# Mutations in a nanobody against a Sphingobium DUF192 protein

The nanobody covers a surface of strands and loops on a DUF192 domain-containing protein from an unclassified Sphingobium, where a tryptophan and a proline lie among charged and polar side chains. All structures and changes in binding described here are computed, and none has been checked experimentally.

Target sequence: MEVALTERQQEQGLMFRKSLAPEGGMLFPMDPPRTASFWMKNTLIPLDMLFIHTDGSIAFLKANAAPYSREPVSAGIPVAAVLELRGGRAAELGIGEGDHVQWGDCTASAPASPLNFCPG

Starting nanobody, numbered sequentially along the chain: QVQLQESGGGLVQPGGSLRLSCAASGSTSRIFISGWYRQDPGKGRELVALIFRDGSLMYAGSVKGRFTISRDNAKNTVYLEMSSLKPEDTAVYYCNALIPRGEREFDEFWGQGTQVTVSS

Here is the predicted structure of the unmutated complex.
């Protein structure tokens, strides 16, 4: 799983990717949470877009967003992160709106990190 | 930081016309996409029309040929000209504005909405 931490990584995202491994994807963490909108400009493969609420629930899932689409995709509310997967991957994993997610080191002793998402 | 205010809604007979206005203030030079959405009670917001900075346009299939989006940059105002109105066009209409945060992401700003009612 790729994480877009640098300004350059966030600016490019999954643009120009011709393929993505089944376990691959990109995470866009948002601290503080914001109302974010994404599009598929210069994006060559279909993507699933998961908009993740601060409580860890998937607030909105756009399945199989079309390559090159200029239509903005948004949950319409502030979110803590957006996760992009290869189109169809959420269905393969049985993941849907209302499901809860976390990632990284969520132990009680873990230092704060933008790589961790540990909703309570 | 963009503030948006819709106006021009009201009651109109089937077949009639209305013009909605969306006046923007704040960081308006940064707006890359402006749009109109509509919402029935208890449902999510539905895309109606978009206008991009380069002047290109997108319309929902249900309004294509009947609605026209346009922009007056001197007044920082986006318009939705609605004609041949039908009862199913009844909704609260919202404008939004998207400001780039990178190549694939926007910050999203909304107005408060204006009611359009199409009824005999």
């Amino acid at each position: 799983m790729e994480v877009a931490l640098t300004e350059r990584q966030q600016e490019q995202g999954l643009m120009f990717r011709k393929s993505l491994a089944p376990e691959g994807g990109m995470l866009f963490p948002m601290d503080p949470p914001r109302t974010a909108s994404f599009w598929m400009k210069n994006t060559l493969i279909p993507l699933d877009m998961l908009f993740i609420h601060t409580d860890g629930s998937i607030a909105f899932l756009k399945a199989n967003a079309a390559p090159y689409s200029r239509e903005p995709v948004s949950a319409g509310i502030p979110v803590a992160a957006v996760l992009e997967l290869r189109g169809g991957r959420a269905a393969e994993l049985g993941i849907g709106e209302g499901d809860h997610v976390q990632w990284g080191d969520c132990t009680a002793s873990a230092p704060a990190s933008p790589l961790n998402f540990c909703p309570g | 930081q963009v503030q948006l205010q819709e106006s021009g809604g009201g009651l109109v007979q089937p077949g009639g016309s209305l013009r909605l206005s969306c006046a923007a203030s704040g960081s308006t030079s940064r707006i890359f996409i402006s749009g109109w959405y509509r919402q029935d009670p208890g449902k999510g917001r539905e895309l109606v029309a978009l206008i991009f900075r380069d002047g290109s346009l997108m319309y929902a299939g249900s309004v294509k040929g009947r609605f026209t989006i346009s922009r007056d940059n001197a007044k920082n105002t986006v318009y939705l000209e609605m004609s041949s109105l039908k009862p199913e066009d009844t909704a609260v209409y919202y404008c939004n504005a998207l400001i780039p945060r990178g190549e694939r992401e926007f910050d999203e700003f909304w107005g408060q909405g204006t009611q359009v009612t199409v009824s005999s």

The binder's CDR3 pairs with the backbone of target Ser37 and Trp39. CDR1 also meets Trp39, while CDR2 covers the target loop from Arg70 to Pro72.

## Phe106→Val

With Phe106→Val in CDR3, the candidate ranks far lower than the starting design. Phe106 shares a backbone hydrogen bond with target Ser37 and rests against Ser37 and Trp39. The mutant cannot be placed reliably, perhaps because valine is too small to replace the ring.

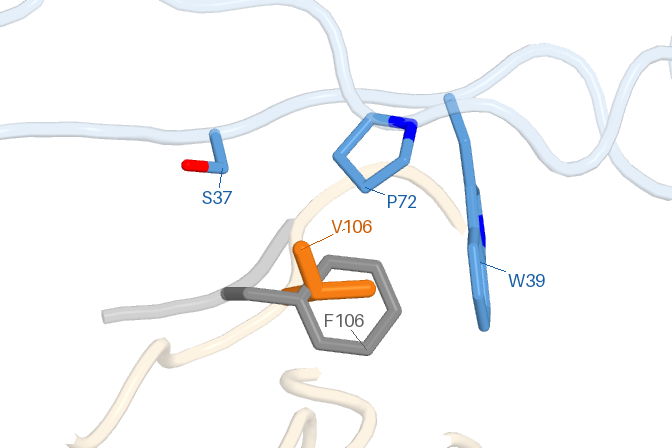
Phe106→Val, with the old side chain gray, the new one orange, and target Ser37, Trp39 and Pro72 blue. In every panel, a dashed line is a polar contact in that particular model; the description keeps to bonds found in a majority of the models.

## Ser56→Trp and Arg104→Val

Together, Ser56→Trp in CDR2 and Arg104→Val in CDR3 are predicted to diminish binding. They remove side chains that hydrogen-bond to target Arg70 and form a salt bridge with target Glu84, respectively. The new pose is uncertain, and either loss could be responsible.

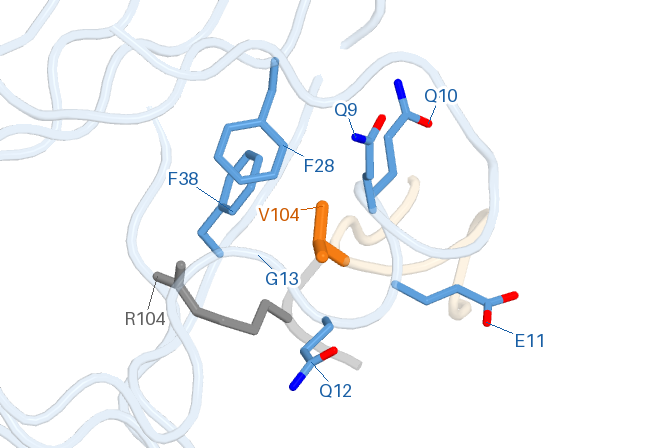
Arg104→Val, laid onto the earlier pose, near target Gln10, Glu11, Phe28 and Phe38.

## Leu50→Ile and Asp54→Gly

The CDR2 pair Leu50→Ile and Asp54→Gly comes out far behind in the prediction. Leu50 lies against target Pro72, and Asp54 forms a salt bridge with target Arg70. Altered branching or lost charge may matter, but the effects are not separated and no dependable complex emerges.

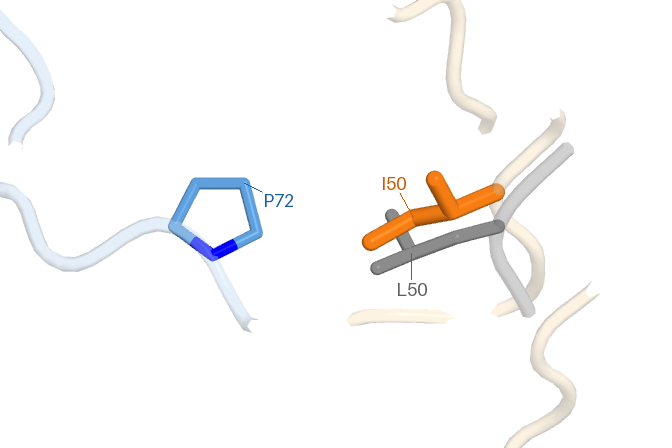
Leu50→Ile beside target Pro72.

## Glu103→Ile

The modelled interaction gets weaker with Glu103→Ile in CDR3. Isoleucine retains the contacts with target Met15 and Trp39 but loses both packing and a backbone hydrogen bond with target Glu11, suggesting a looser fit against that helix. Binder Glu105 also loses contact with target Ala36.

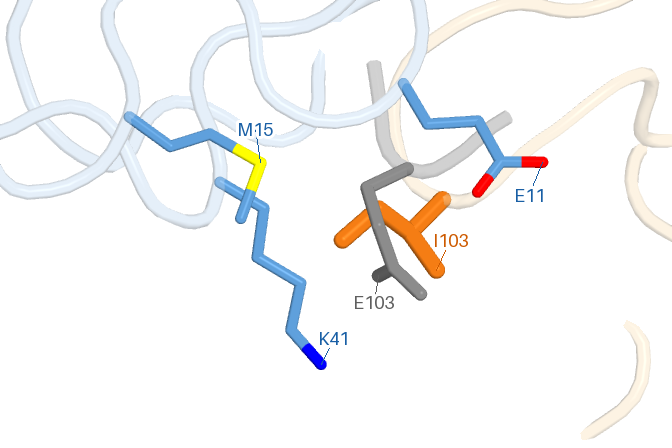
Glu103→Ile with target Glu11, Met15 and Lys41.

## Gly102→Arg

Gly102→Arg in CDR3 is predicted to be deleterious. Glycine only grazes target Glu11, whereas arginine brings a positive charge near target Arg34, and binder Glu103 loses its backbone bond to Glu11. These costs apparently outweigh new contacts from binder Glu108 to target Ala36 and Ser37.

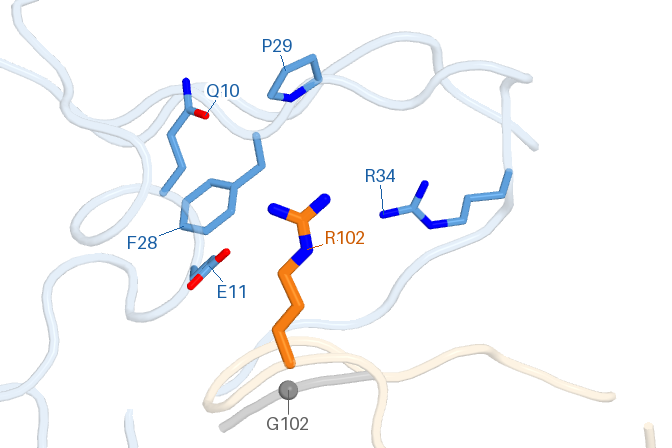
Gly102→Arg with target Gln10, Glu11 and Arg34.

## Arg104→Tyr

Arg104→Tyr is predicted to diminish binding sharply. The arginine touches target Met15, hydrogen-bonds to the Trp39 backbone and pairs with Glu84. Tyrosine, like valine, cannot supply that salt bridge, a plausible explanation although the mutant's placement is unresolved.

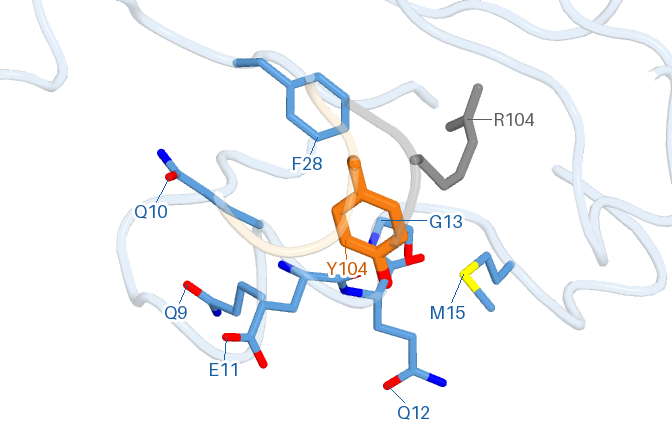
Arg104→Tyr, laid onto the earlier pose, near target Glu11, Met15 and Phe28.

## Glu103→Asn

The Glu103→Asn candidate ranks lower than the running best. Asparagine keeps the backbone bonds to target Glu11 and Trp39 and the contact with Met15, but no longer packs against Glu11. Isoleucine shares that loss, so glutamate's reach may be what counts.

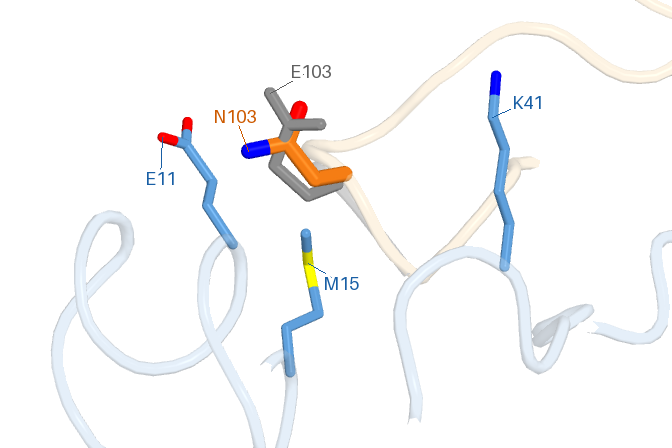
Glu103→Asn with target Glu11, Met15 and Lys41.

## Leu98→Val and Arg104→Tyr

Combining Leu98→Val and Arg104→Tyr in CDR3 makes the modelled interaction much weaker. Leu98 originally touches target Pro72, and the new contacts cannot be assigned. Since Arg104→Tyr alone already ranks far lower, the valine's effect is unknown.

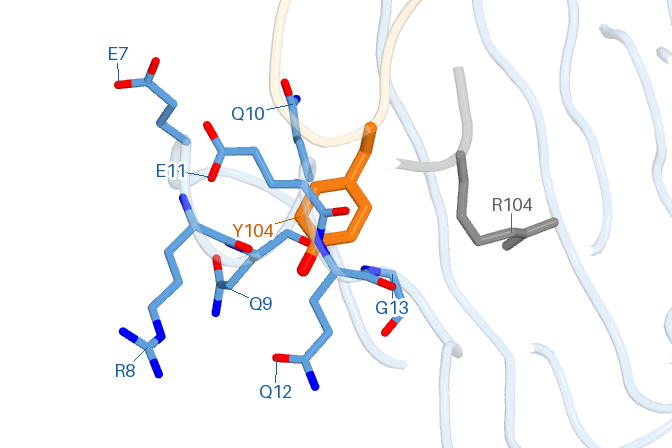
Arg104→Tyr in the double mutant, laid onto the earlier pose, near target Glu7 through Gly13.

## Ile33→Val

Ile33→Val in CDR1 falls far behind in the prediction. Isoleucine sits against target Trp39, and valine is one carbon smaller. Close packing may be critical here, though no reliable structure is available to explain so large an effect.

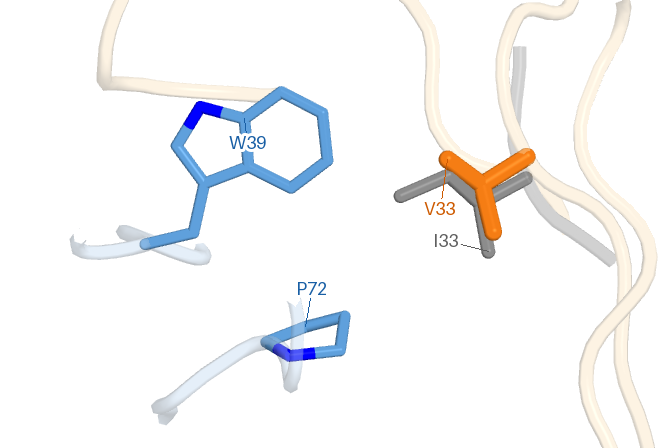
Ile33→Val beside target Trp39 and Pro72.

## Glu108→Gln

Glu108→Gln in CDR3 is predicted to be neutral and is not kept. Glutamine preserves the hydrogen bond to target Ser74 and adds one to the Thr35 backbone, but loses packing against Ser37. Elsewhere, binder Glu103 gains a salt bridge to target Lys41 while binder Glu105 leaves target Ala36, so gains and losses may cancel.

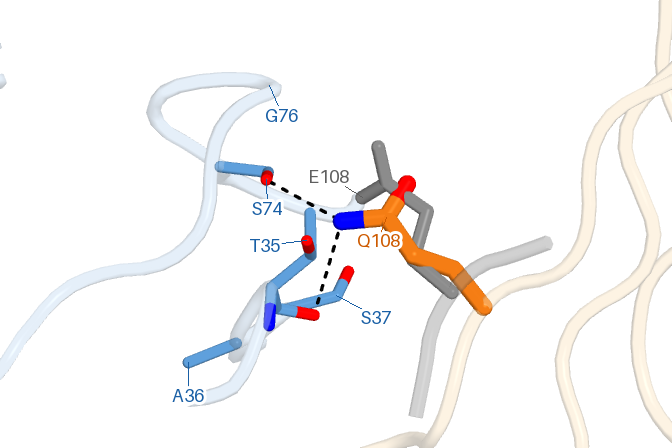
Glu108→Gln with target Thr35, Ser37 and Ser74.

## Phe106→Ile

Predicted binding drops steeply with Phe106→Ile. As with valine, the model finds no trustworthy arrangement. Both results suggest that the surface formed by target Ser37 and Trp39 suits a flat ring better than a branched aliphatic group.

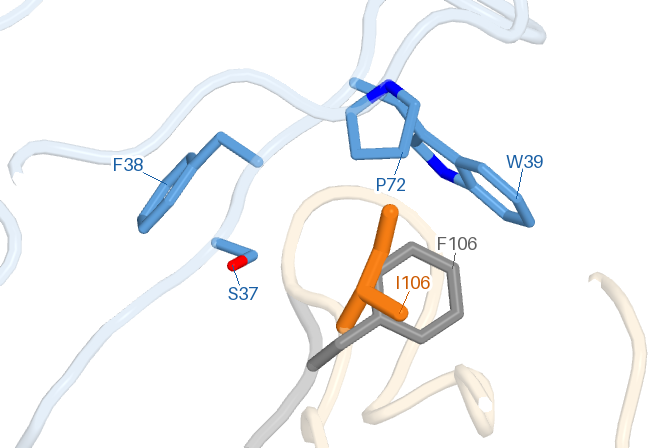
Phe106→Ile with target Ser37, Phe38, Trp39 and Pro72.

## Glu108→Ser

Glu108→Ser is predicted to boost binding, and this candidate replaces the starting design as the running best. Serine gives up the bond to target Ser74, stays against Thr35 and hydrogen-bonds to Ser37. Its backbone also bonds to that of Thr35, which may help by extending the pairing between CDR3 and the target.

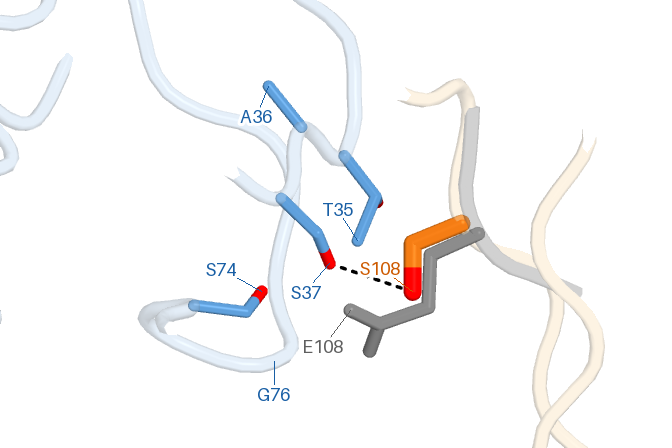
Glu108→Ser with target Thr35, Ser37 and Ser74.

## Phe52→His and Arg101→Lys

Adding Phe52→His in CDR2 and Arg101→Lys in CDR3 gives a candidate that ranks far lower. Phe52 leans on target Arg70, and Arg101 on target Arg34. The smaller, more polar histidine may pack poorly, but the pose is undetermined and this pair alone cannot assign the cause.

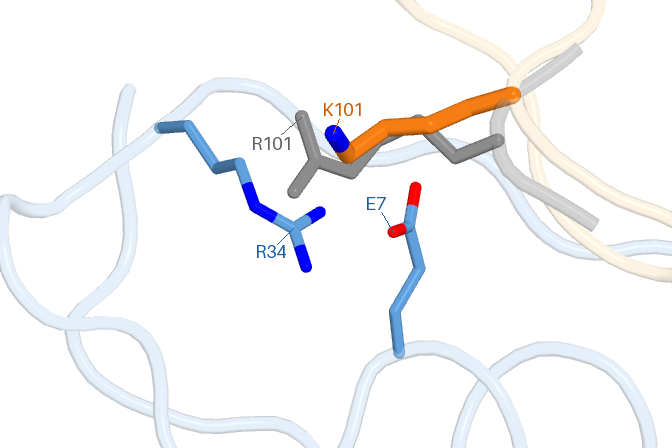
Arg101→Lys in the double mutant, with target Glu7 and Arg34.

## Glu105→Gln

The modelled interaction gets stronger with Glu105→Gln in CDR3, which is carried forward. A salt bridge to target Arg34 becomes a hydrogen bond, contact with Phe38 persists, and new bonds reach the side chain and backbone of target Gln10. An amide can both donate and accept hydrogen bonds, which may outweigh the bonds lost from binder Arg104 and Ser108 to target Thr43 and Ser37, respectively.

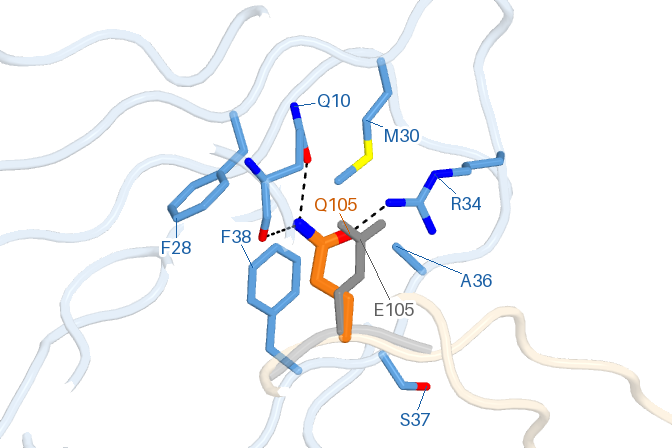
Glu105→Gln with target Gln10, Arg34 and Phe38.

## Phe52→Tyr

Phe52→Tyr ranks about level with the running best and is not adopted. Tyrosine remains against target Arg70, hydrogen-bonds to its backbone and adds contact with target Trp39. The contacts do not explain why no advantage follows.

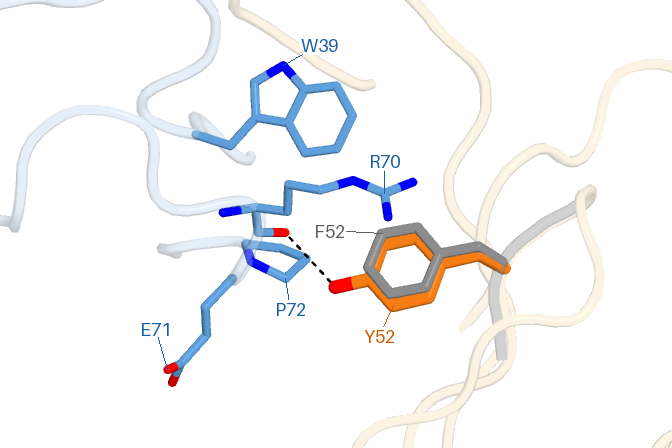
Phe52→Tyr with target Trp39, Arg70, Glu71 and Pro72.

## Arg101→Lys

Alone, Arg101→Lys leaves predicted binding essentially unchanged, and the running best stands. Lysine likewise holds a positive charge against target Arg34, to which the backbone of binder Phe106 gains a hydrogen bond. This points to histidine, or the combination, as the liability in the earlier pair.

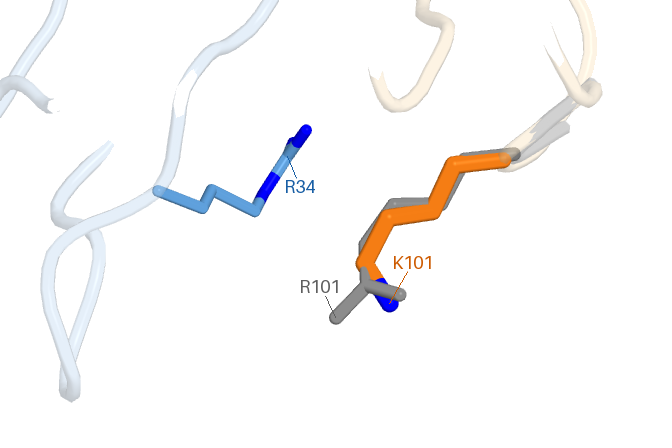
Arg101→Lys beside target Arg34.

## Gly102→Ala and Ser108→Leu

Gly102→Ala with Ser108→Leu comes out ahead in the prediction, and both are kept. Alanine settles against target Glu11, while leucine preserves the backbone bond to target Thr35 and adds packing against Ser37. Binder Phe32 gains contact with target Trp39, although binder Met58 and Leu98 lose contact with target Glu71 and Ser37. Binder Glu103 trades its backbone pairing with Glu11 for packing, bringing like charges close. Fuller packing may explain the gain, but neither mutation can be credited alone.

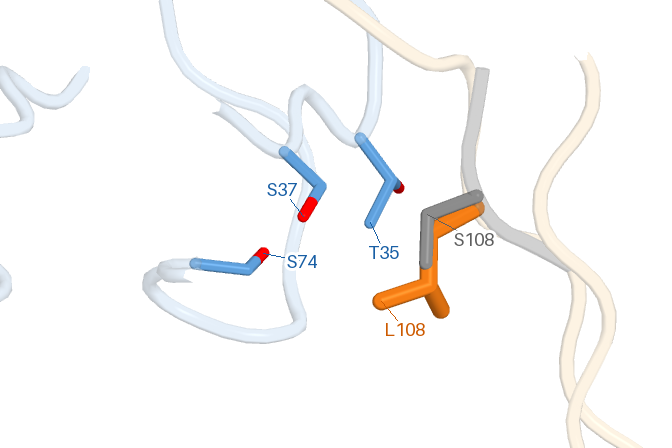
Ser108→Leu with target Thr35, Ser37 and Ser74.

## Gly102→Ala, Glu105→Gln and Glu108→Leu together

The overall best design carries these three CDR3 mutations, ranks far higher than the start and has a confidently predicted interface.

Final sequence: QVQLQESGGGLVQPGGSLRLSCAASGSTSRIFISGWYRQDPGKGRELVALIFRDGSLMYAGSVKGRFTISRDNAKNTVYLEMSSLKPEDTAVYYCNALIPRAERQFDLFWGQGTQVTVSS

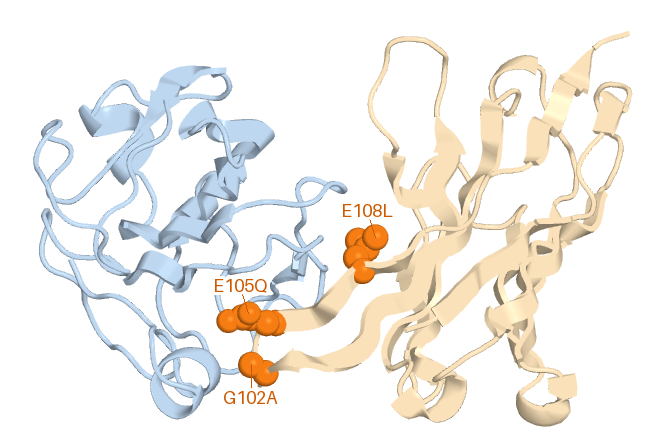
The final complex, with the target pale blue, the binder pale orange and side chains that differ from the start as orange spheres.

## What this target wants from a binder

The predictions favor a CDR3 that pairs with the target backbone at Thr35, Ser37 and Trp39. Binder Phe106 and Ile33 appear to carry the hydrophobic contact with Trp39, and binder Arg104 supplies a long, positive side chain for target Glu84. Every tested replacement at these positions ranks lower.

Elsewhere on the binder, they favor glutamate at 103 and a neutral amide at 105, between target Gln10 and Arg34. At 108 they favor residues that allow backbone pairing with target Thr35: serine, or leucine accompanied by a small alanine at 102. Position 52 accepts phenylalanine or tyrosine, and 101 arginine or lysine.

The predictions argue against trimming the side chains around target Trp39 or adding arginine at binder 102, near target Arg34. Binder Leu50, Asp54, Ser56 and Leu98 are prudent to retain, and histidine at 52 to avoid, although that evidence comes only from paired mutations.